# Substitutions in a minibinder against a Tim44-like domain protein

Our target was a Tim44-like domain-containing protein from Actinoplanes.

Target sequence: MLVSLYDDATEIKRTDPNIVLVEFLGAYLTDRDDQEAELYSCKAGVEFSQLREFRDEVKRVEVNYSVGIVVAWKNLSIQVLGNRATARVDIVRTISGGGEETFDPWKFEMSDEDGWRVCSADPA

Starting minibinder: MKEKLIRQLTIAMQRPFMKIIGRKIRRKYRDSGDTYKMAEILKKIFQILEKILDKIARKIINKILD

Computed backbone of the complex, before any changes:
């Protein structure tokens, strides 16, 4: 039995919506890792088309202009009502070479269905 | 042309380091909920890595093309 007493990297915790959203944002936007992001996503009814387009636009800019872009966030605020939560966050893009930043406000809908998960993302 | 190649190599080298380092930094700050500090630290690390890797990429490209 390897319930990793010392290995937090393999443990998936969905009890705190703040932690779940941070892990989703890191996986989906910063790492661009669809497999890891799915671990924190709703099983059905997910709506990430606008967030996917945002991520795809970042990739296109990197290729078209030969720049690196790191995606992070700040000003995270979550309002929980029962088994649902609404999160608001400013997604920050930092472009290499110039240190320029852009801030895009986003809204995330979350659901607690045997643990918190991210179900949708829309520009705020 | 030489500057574009240097830029592209820098970006290519930067991505795997940012993924590894960024994940460690996110996990350090996720339990505290201090996402503002996390974003600023990631920005600083990204800029530091860019400077270091640009110097390395420049050396490699100059050796190949010169």
């Amino acid at each position: 039995m390897l319930v990793s007493l010392y290995d937090d990297a393999t443990e998936i915790k969905r009890t705190d919506p703040n932690i779940v959203l941070v892990e989703f944002l890191g996986a989906y936007l910063t790492d661009r890792d669809d497999q890891e992001a799915e671990l924190y996503s709703c099983k059905a009814g997910v709506e990430f088309s606008q967030l996917r387009e945002f991520r795809d636009e970042v990739k296109r800019v990197e290729v078209n202009y030969s720049v690196g872009i790191v995606v992070a966030w700040k000003n995270l605020s979550i309002q929980v009502l029962g088994n649902r939560a609404t999160a608001r966050v400013d997604i920050v893009r930092t472009i290499s070479g110039g240190g320029e930043e852009t801030f895009d406000p986003w809204k995330f809908e979350m659901s607690d269905e045997d643990g918190w998960r991210v179900c949708s993302a829309d520009p705020a | 042309m030489k500057e574009k190649l240097i830029r592209q190599l820098t970006i290519a080298m930067q991505r795997p380091f940012m993924k590894i380092i960024g994940r460690k930094i996110r996990r350090k700050y996720r339990d505290s909920g201090d996402t503002y500090k996390m974003a600023e630290i990631l920005k600083k690390i990204f800029q530091i890595l860019e400077k270091i890797l640009d110097k390395i990429a420049r050396k490699i490209i100059n050796k190949i093309l010169d």

All structures and outcomes here were computed, and none was confirmed by experiment.

## R26K+F46M

The first step touched both binder helices. Arg26, on helix 1, lay against the target's Gly26 and Trp73 and formed a salt bridge with its Asp31. Phe46, on helix 2, covered the target's Gly68, Val70, Thr94 and Ser96.

Relative to the start, R26K+F46M made a poorer predicted binder, so the start remained our working design. Neither new side chain could be placed reliably, leaving the cause open.

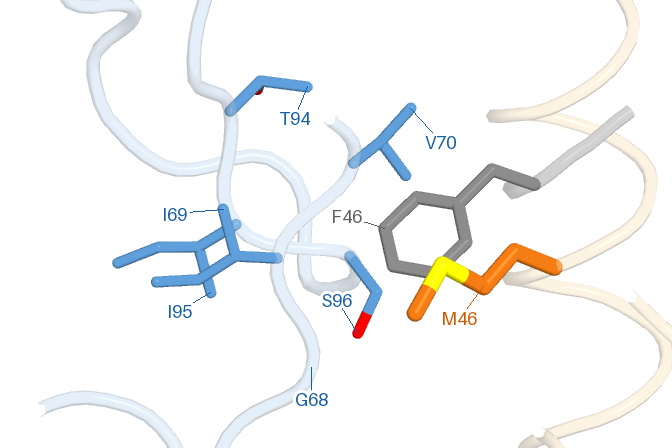
F46M near target Gly68, Val70, Thr94 and Ser96, with the old side chain gray, the new one orange and target residues blue. Throughout, dashed lines are the polar contacts of just the one model drawn; the text counts only contacts that most of the models share.

## A39P+F46Y

Next, Phe46 became tyrosine, and Ala39, which grazed the target's Ala72 and Trp73 from helix 2, became proline.

This binder was predicted to match the working design and was set aside. Pro39 rested on the target's Ala72, while Tyr46 lost target Thr94.

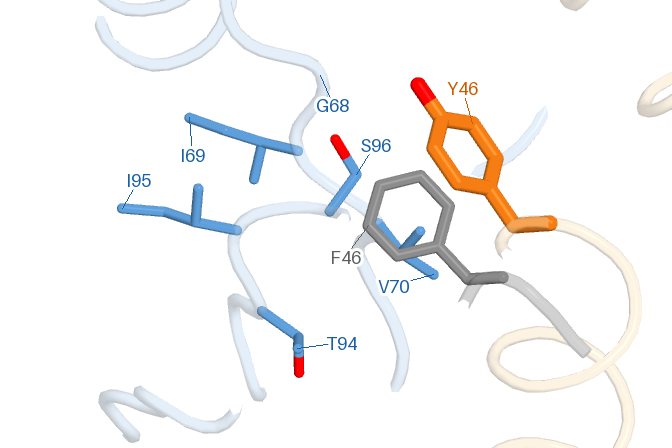
F46Y beside target Gly68, Val70, Thr94 and Ser96.

## F46Y

What about F46Y alone, adding a hydroxyl to the ring over the target's Val70?

Predicted binding was flat, and Phe46 stayed. Tyrosine kept the target's Val70 and Ser96 but lost Gly68 and Thr94, suggesting some latitude in how this patch was covered.

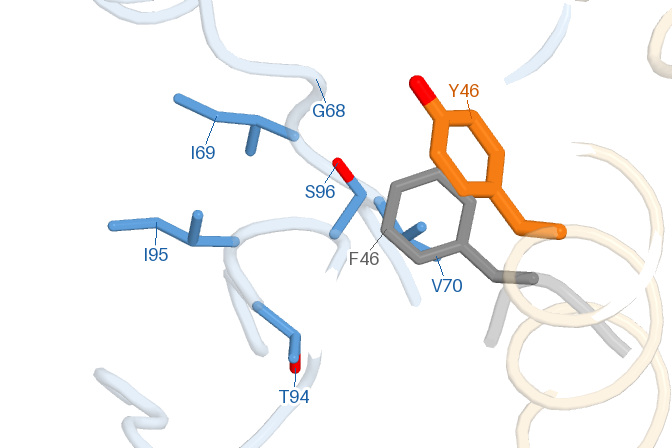
F46Y with target Gly68 to Val70 and Thr94 to Ser96.

## Y36D+K43R

Both substitutions fell on helix 2. Tyr36 leaned on the target's Lys74, and Lys43 formed a salt bridge with its Glu101.

The pair was expected to strengthen the complex and entered the working design. Asp36 stayed against Lys74 and added a hydrogen bond to the target's Asn75 backbone, while Arg43 kept the bridge. That bond, and a negative charge beside a lysine, plausibly helped, although this step could not separate the substitutions.

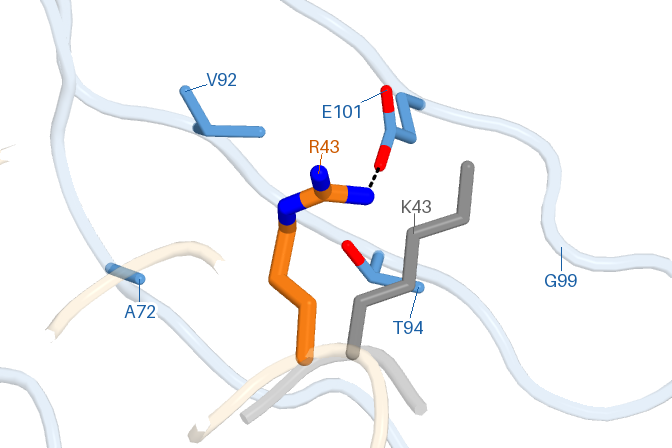
K43R near target Ala72, Val92, Thr94 and Glu101.

## K19I+F46I

Lys19, on helix 1, touched the target's Asp31 and paired with its Asp33. Phe46 lay across the target strands around Val70 and Thr94.

K19I+F46I likely left modelled complex formation unaffected and was dropped. Ile19 lost the salt bridge, and Ile46 reached only Val70. New bridges from the binder's Arg26 and Arg30 to the target's Glu36 and Glu11 may have compensated.

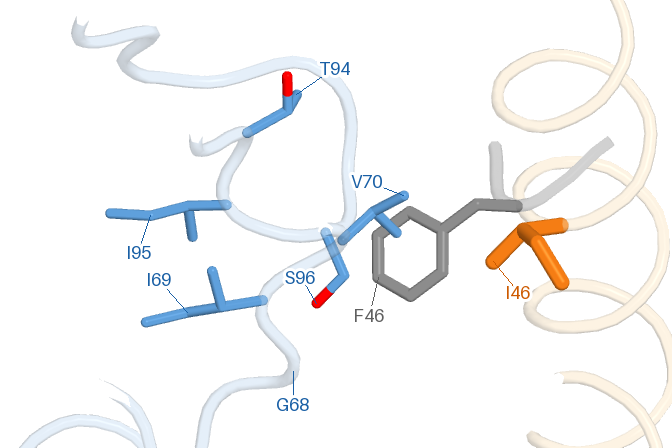
F46I facing target Ile69, Val70 and Thr94.

## G22S

Now consider Gly22, a helix 1 residue with no lasting hold on the target.

Relative to the working design, G22S made a far better predicted binder, and it was kept. Ser22 hydrogen-bonded to the target's Asp31. The binder's Arg26 also gained target Glu23 and Glu36, and its Leu42 met target Trp73. The hydroxyl probably helped organize this acidic region, and replacing flexible glycine may have steadied the helix.

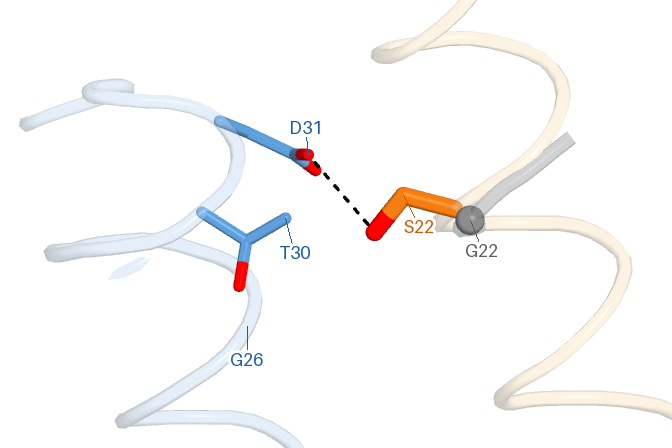
G22S near target Gly26, Thr30 and Asp31.

## A39M

Back on helix 2, Ala39 by now rested against the target's Trp73.

The binder with A39M was predicted to underperform the working design by a wide margin and was discarded. Methionine reached the target's Ala72 as well as Trp73, but the binder's Arg15, Arg26 and Thr35 each lost a contact. A long side chain here may have wedged the partners apart.

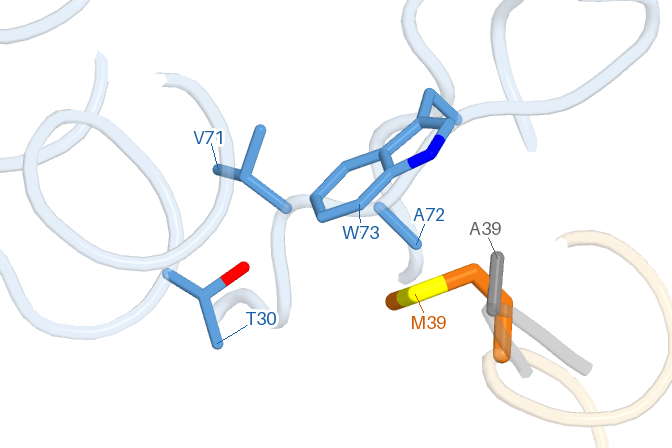
A39M beside target Thr30, Ala72 and Trp73.

## D36W

This step put tryptophan in place of the binder's Asp36, which touched the target's Lys74 and bonded to its Asn75 backbone.

Predicted binding went sharply down, so Asp36 stayed. Trp36 only brushed Lys74 and lost the hydrogen bond, and the backbone bond from binder Thr35 to target Trp73 also vanished. This site appeared to suit a small hydrogen-bond acceptor better than a bulky ring.

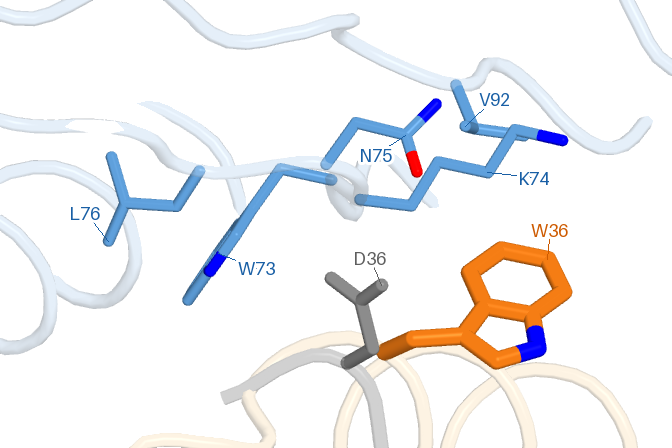
D36W near target Trp73, Lys74 and Asn75.

## R15V

Arg15, on helix 1, sat near the like charge of the target's Arg32, while pairing with its Glu62 and hydrogen-bonding to its Ile69 backbone.

R15V was expected to weaken the complex greatly and was not kept. Valine made no stable target contact, presumably being too short. Arginine's polar links seemed to outweigh any repulsion.

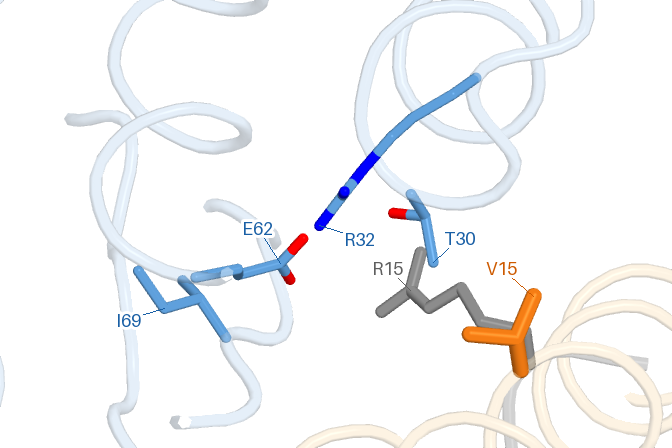
R15V with target Arg32, Glu62 and Ile69.

## E50R

Here we had a charge reversal on helix 2, where Glu50 touched the target's Ser96 and bonded to its Gly97 backbone.

E50R likely disfavored modelled complex formation, and Glu50 stayed. Arg50 bonded to Ser96 but lost Gly97, and the binder's Arg15 lost target Glu62 and Ile69. Those distant losses may have mattered more than the local exchange.

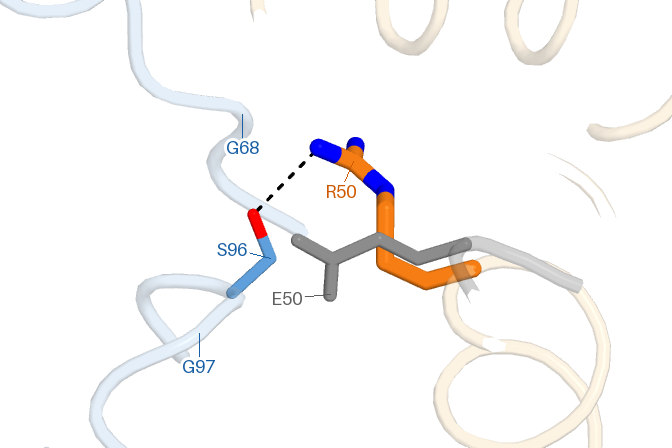
E50R beside target Gly68, Ser96 and Gly97.

## A39S

We came back to the binder's Ala39, against the target's Trp73, this time with serine.

Relative to the working design, A39S made a better predicted binder and was carried forward. Ser39 kept that contact and hydrogen-bonded to the Trp73 backbone. With alanine and proline tolerated and methionine costly, the site seemed to need a compact residue and to reward a hydroxyl.

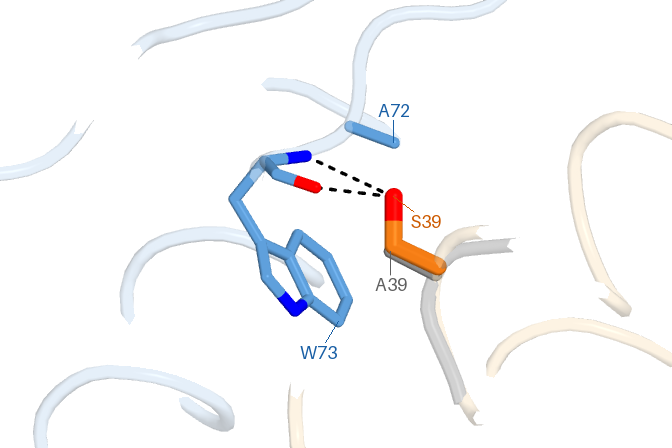
A39S next to target Ala72 and Trp73.

## T35F+E50H

Early in helix 2, Thr35 touched the target's Val22 and Leu76 and made a backbone hydrogen bond to its Trp73. Glu50 still held the target's Ser96 and Gly97.

The binder with T35F+E50H was predicted to outbind the working design and replaced it. Phe35 kept threonine's contacts and added the target's Asn18 and Ile19. His50 kept only Ser96, but the binder's Gln47 now bonded to the target backbone at Ile95 and Gly97. Broader hydrophobic packing, those new bonds, or both could explain the gain.

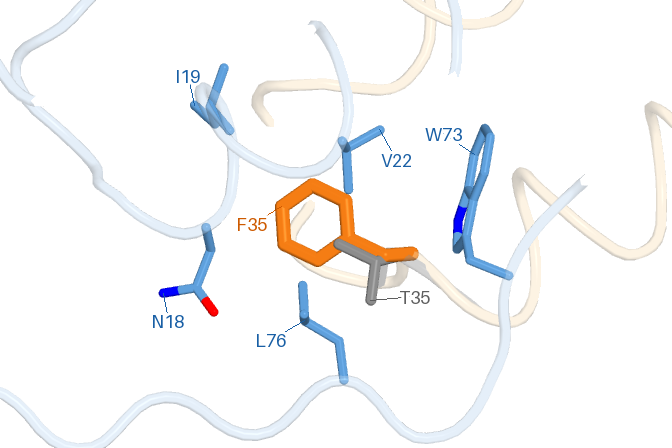
T35F among target Asn18, Ile19, Val22, Trp73 and Leu76.

## M13I

Met13, on helix 1, had no regular partner on the target.

With M13I, computed binding was level with the working design, which stood. Isoleucine found no partner either, probably explaining the indifference.

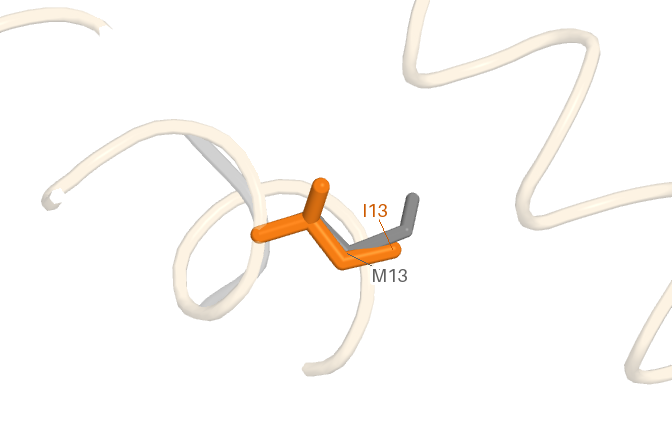
M13I, with no target residue close enough to draw.

## D36Y+F46V

On helix 2, Asp36, which held the target's Lys74 and Asn75, reverted to tyrosine. Phe46, spanning the target's Gly68 to Val70, Thr94 and Ser96, became valine.

The pair was expected to weaken the complex severely and was rejected. Tyr36 had no stable contact, and Val46 kept only Val70 and Ser96. The earlier tryptophan result pointed toward losing Asp36 as a cause, though valine's smaller surface may have contributed.

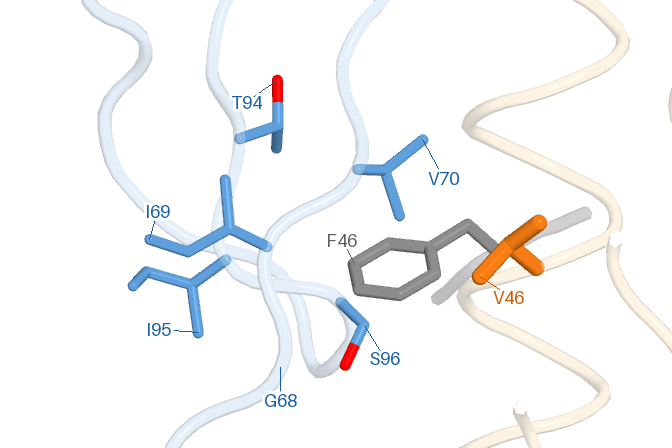
F46V facing target Gly68, Val70, Thr94 and Ser96.

## F17I+I21V

This step shrank two hydrophobic residues on helix 1, Phe17 and Ile21, neither in steady contact with the target.

F17I+I21V likely made no difference to modelled complex formation and was left behind. Both replacements also stayed clear of the interface.

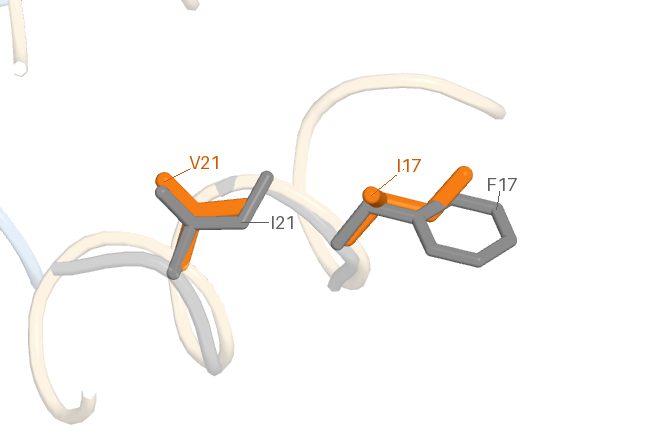
F17I+I21V, with no target residue near enough to show.

## I21V

Then came I21V alone, trimming a carbon from the binder's Ile21, which lay off the interface.

The result was an equivalent predicted binder, so Ile21 remained. Valine did not engage the target, and the binder's Arg43 lost its packing against target Glu101 at no evident cost.

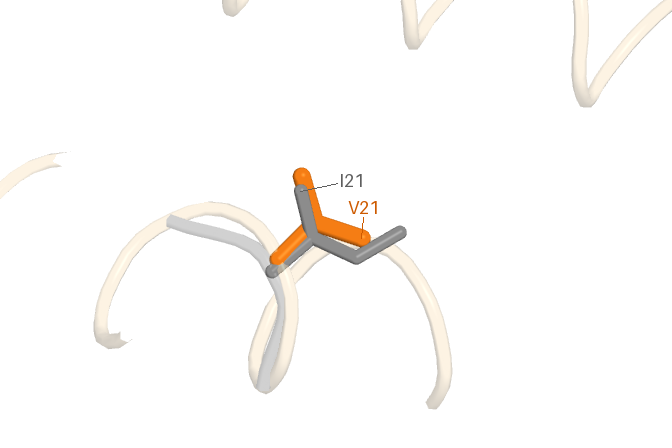
I21V, with no target residue within drawing range.

## D54Y

Further along helix 2, Asp54 had no persistent target contact.

The binder with D54Y matched the working design in the prediction and was not adopted. Even the larger tyrosine apparently found nothing to hold.

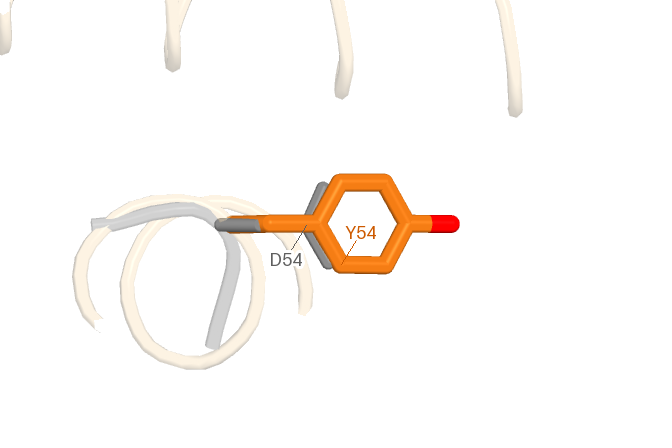
D54Y, with no target residue close enough to appear.

## D31E+S32T

Near the end of helix 1, the binder's own Asp31 grazed the target's Ile19, while its Ser32 had no stable partner.

Predicted binding was unchanged with D31E+S32T, and the working design stood. Thr32 stayed unengaged, but Glu31 formed a salt bridge with the target's Lys13. Perhaps water competed too well for this bridge to add much.

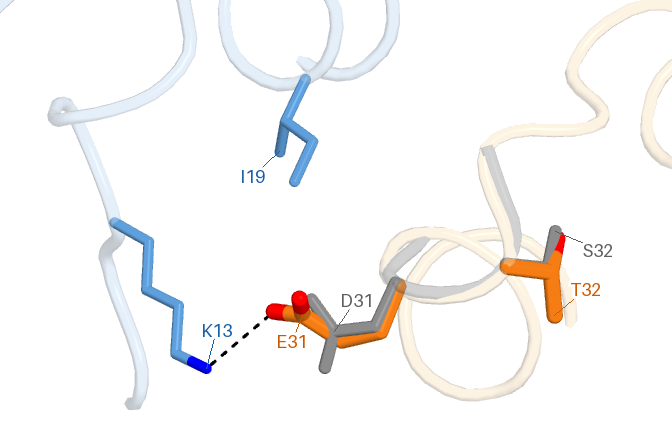
D31E+S32T near target Lys13 and Ile19.

## K19Y+Q47H

On helix 1, Lys19 touched the target's Asp31 and bridged to its Asp33. On helix 2, Gln47 lay against the target's Ser96 and bonded to its Ile95 and Gly97 backbone.

K19Y+Q47H was expected to weaken the complex and was dropped. Tyr19 lost the bridge, and His47 traded glutamine's bonds for a bond to the target's Gly98 backbone. Since losing that bridge had been tolerated in K19I+F46I, Q47H was a plausible cause, but it was never tested alone.

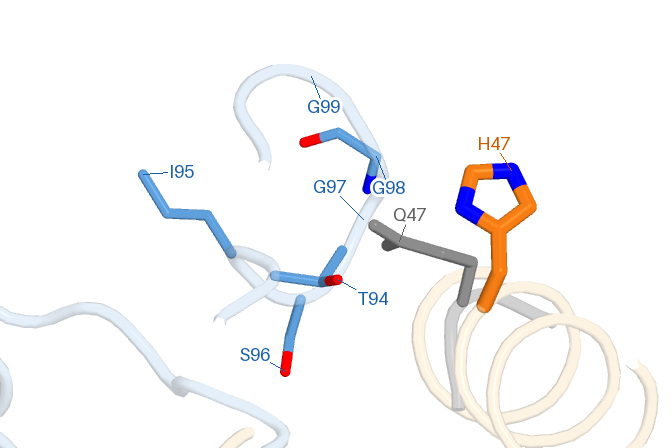
Q47H beside target Ile95, Ser96, Gly97 and Gly98.

## G22S+T35F+Y36D+A39S+K43R+E50H

The best design overall carried these six substitutions. It was predicted to bind far better than the start, with a confidently modelled interface.

Final design: MKEKLIRQLTIAMQRPFMKIISRKIRRKYRDSGDFDKMSEILRKIFQILHKILDKIARKIINKILD

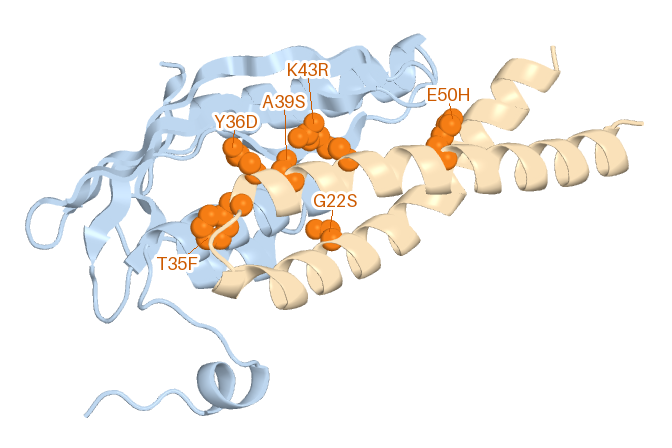
The whole final complex, with the target pale blue, the binder pale orange and side chains that differ from the start as orange spheres.

So what did this target want? On binder helix 1, the predictions favored long, positive side chains facing acidic ones: Arg15 reaching the target's Glu62, and Lys19, Arg23, Arg26 and Arg30 facing its Glu23, Asp31, Asp33 and Glu36. Of those, only Arg15 was tested alone. They also strongly favored a small hydrogen-bond donor, Ser22, beside the target's Asp31.

On helix 2, they favored compact polar residues that bonded to the target's backbone, Asp36 at Asn75 and Ser39 at Trp73. Paired substitutions supported an aromatic Phe35 by the target's Ile19 and Val22, Arg43 at its Glu101, and Gln47 and His50 along its Ser96 loop. Binder position 46 suited a sizeable, mostly hydrophobic side chain over the target's Val70, with tyrosine and isoleucine tolerated.

The predictions argued against bulk at binder positions 36 and 39, a short nonpolar residue at 15, and arginine at 50. Substitutions away from the interface, at 13, 17, 21 and 54, brought no predicted gain.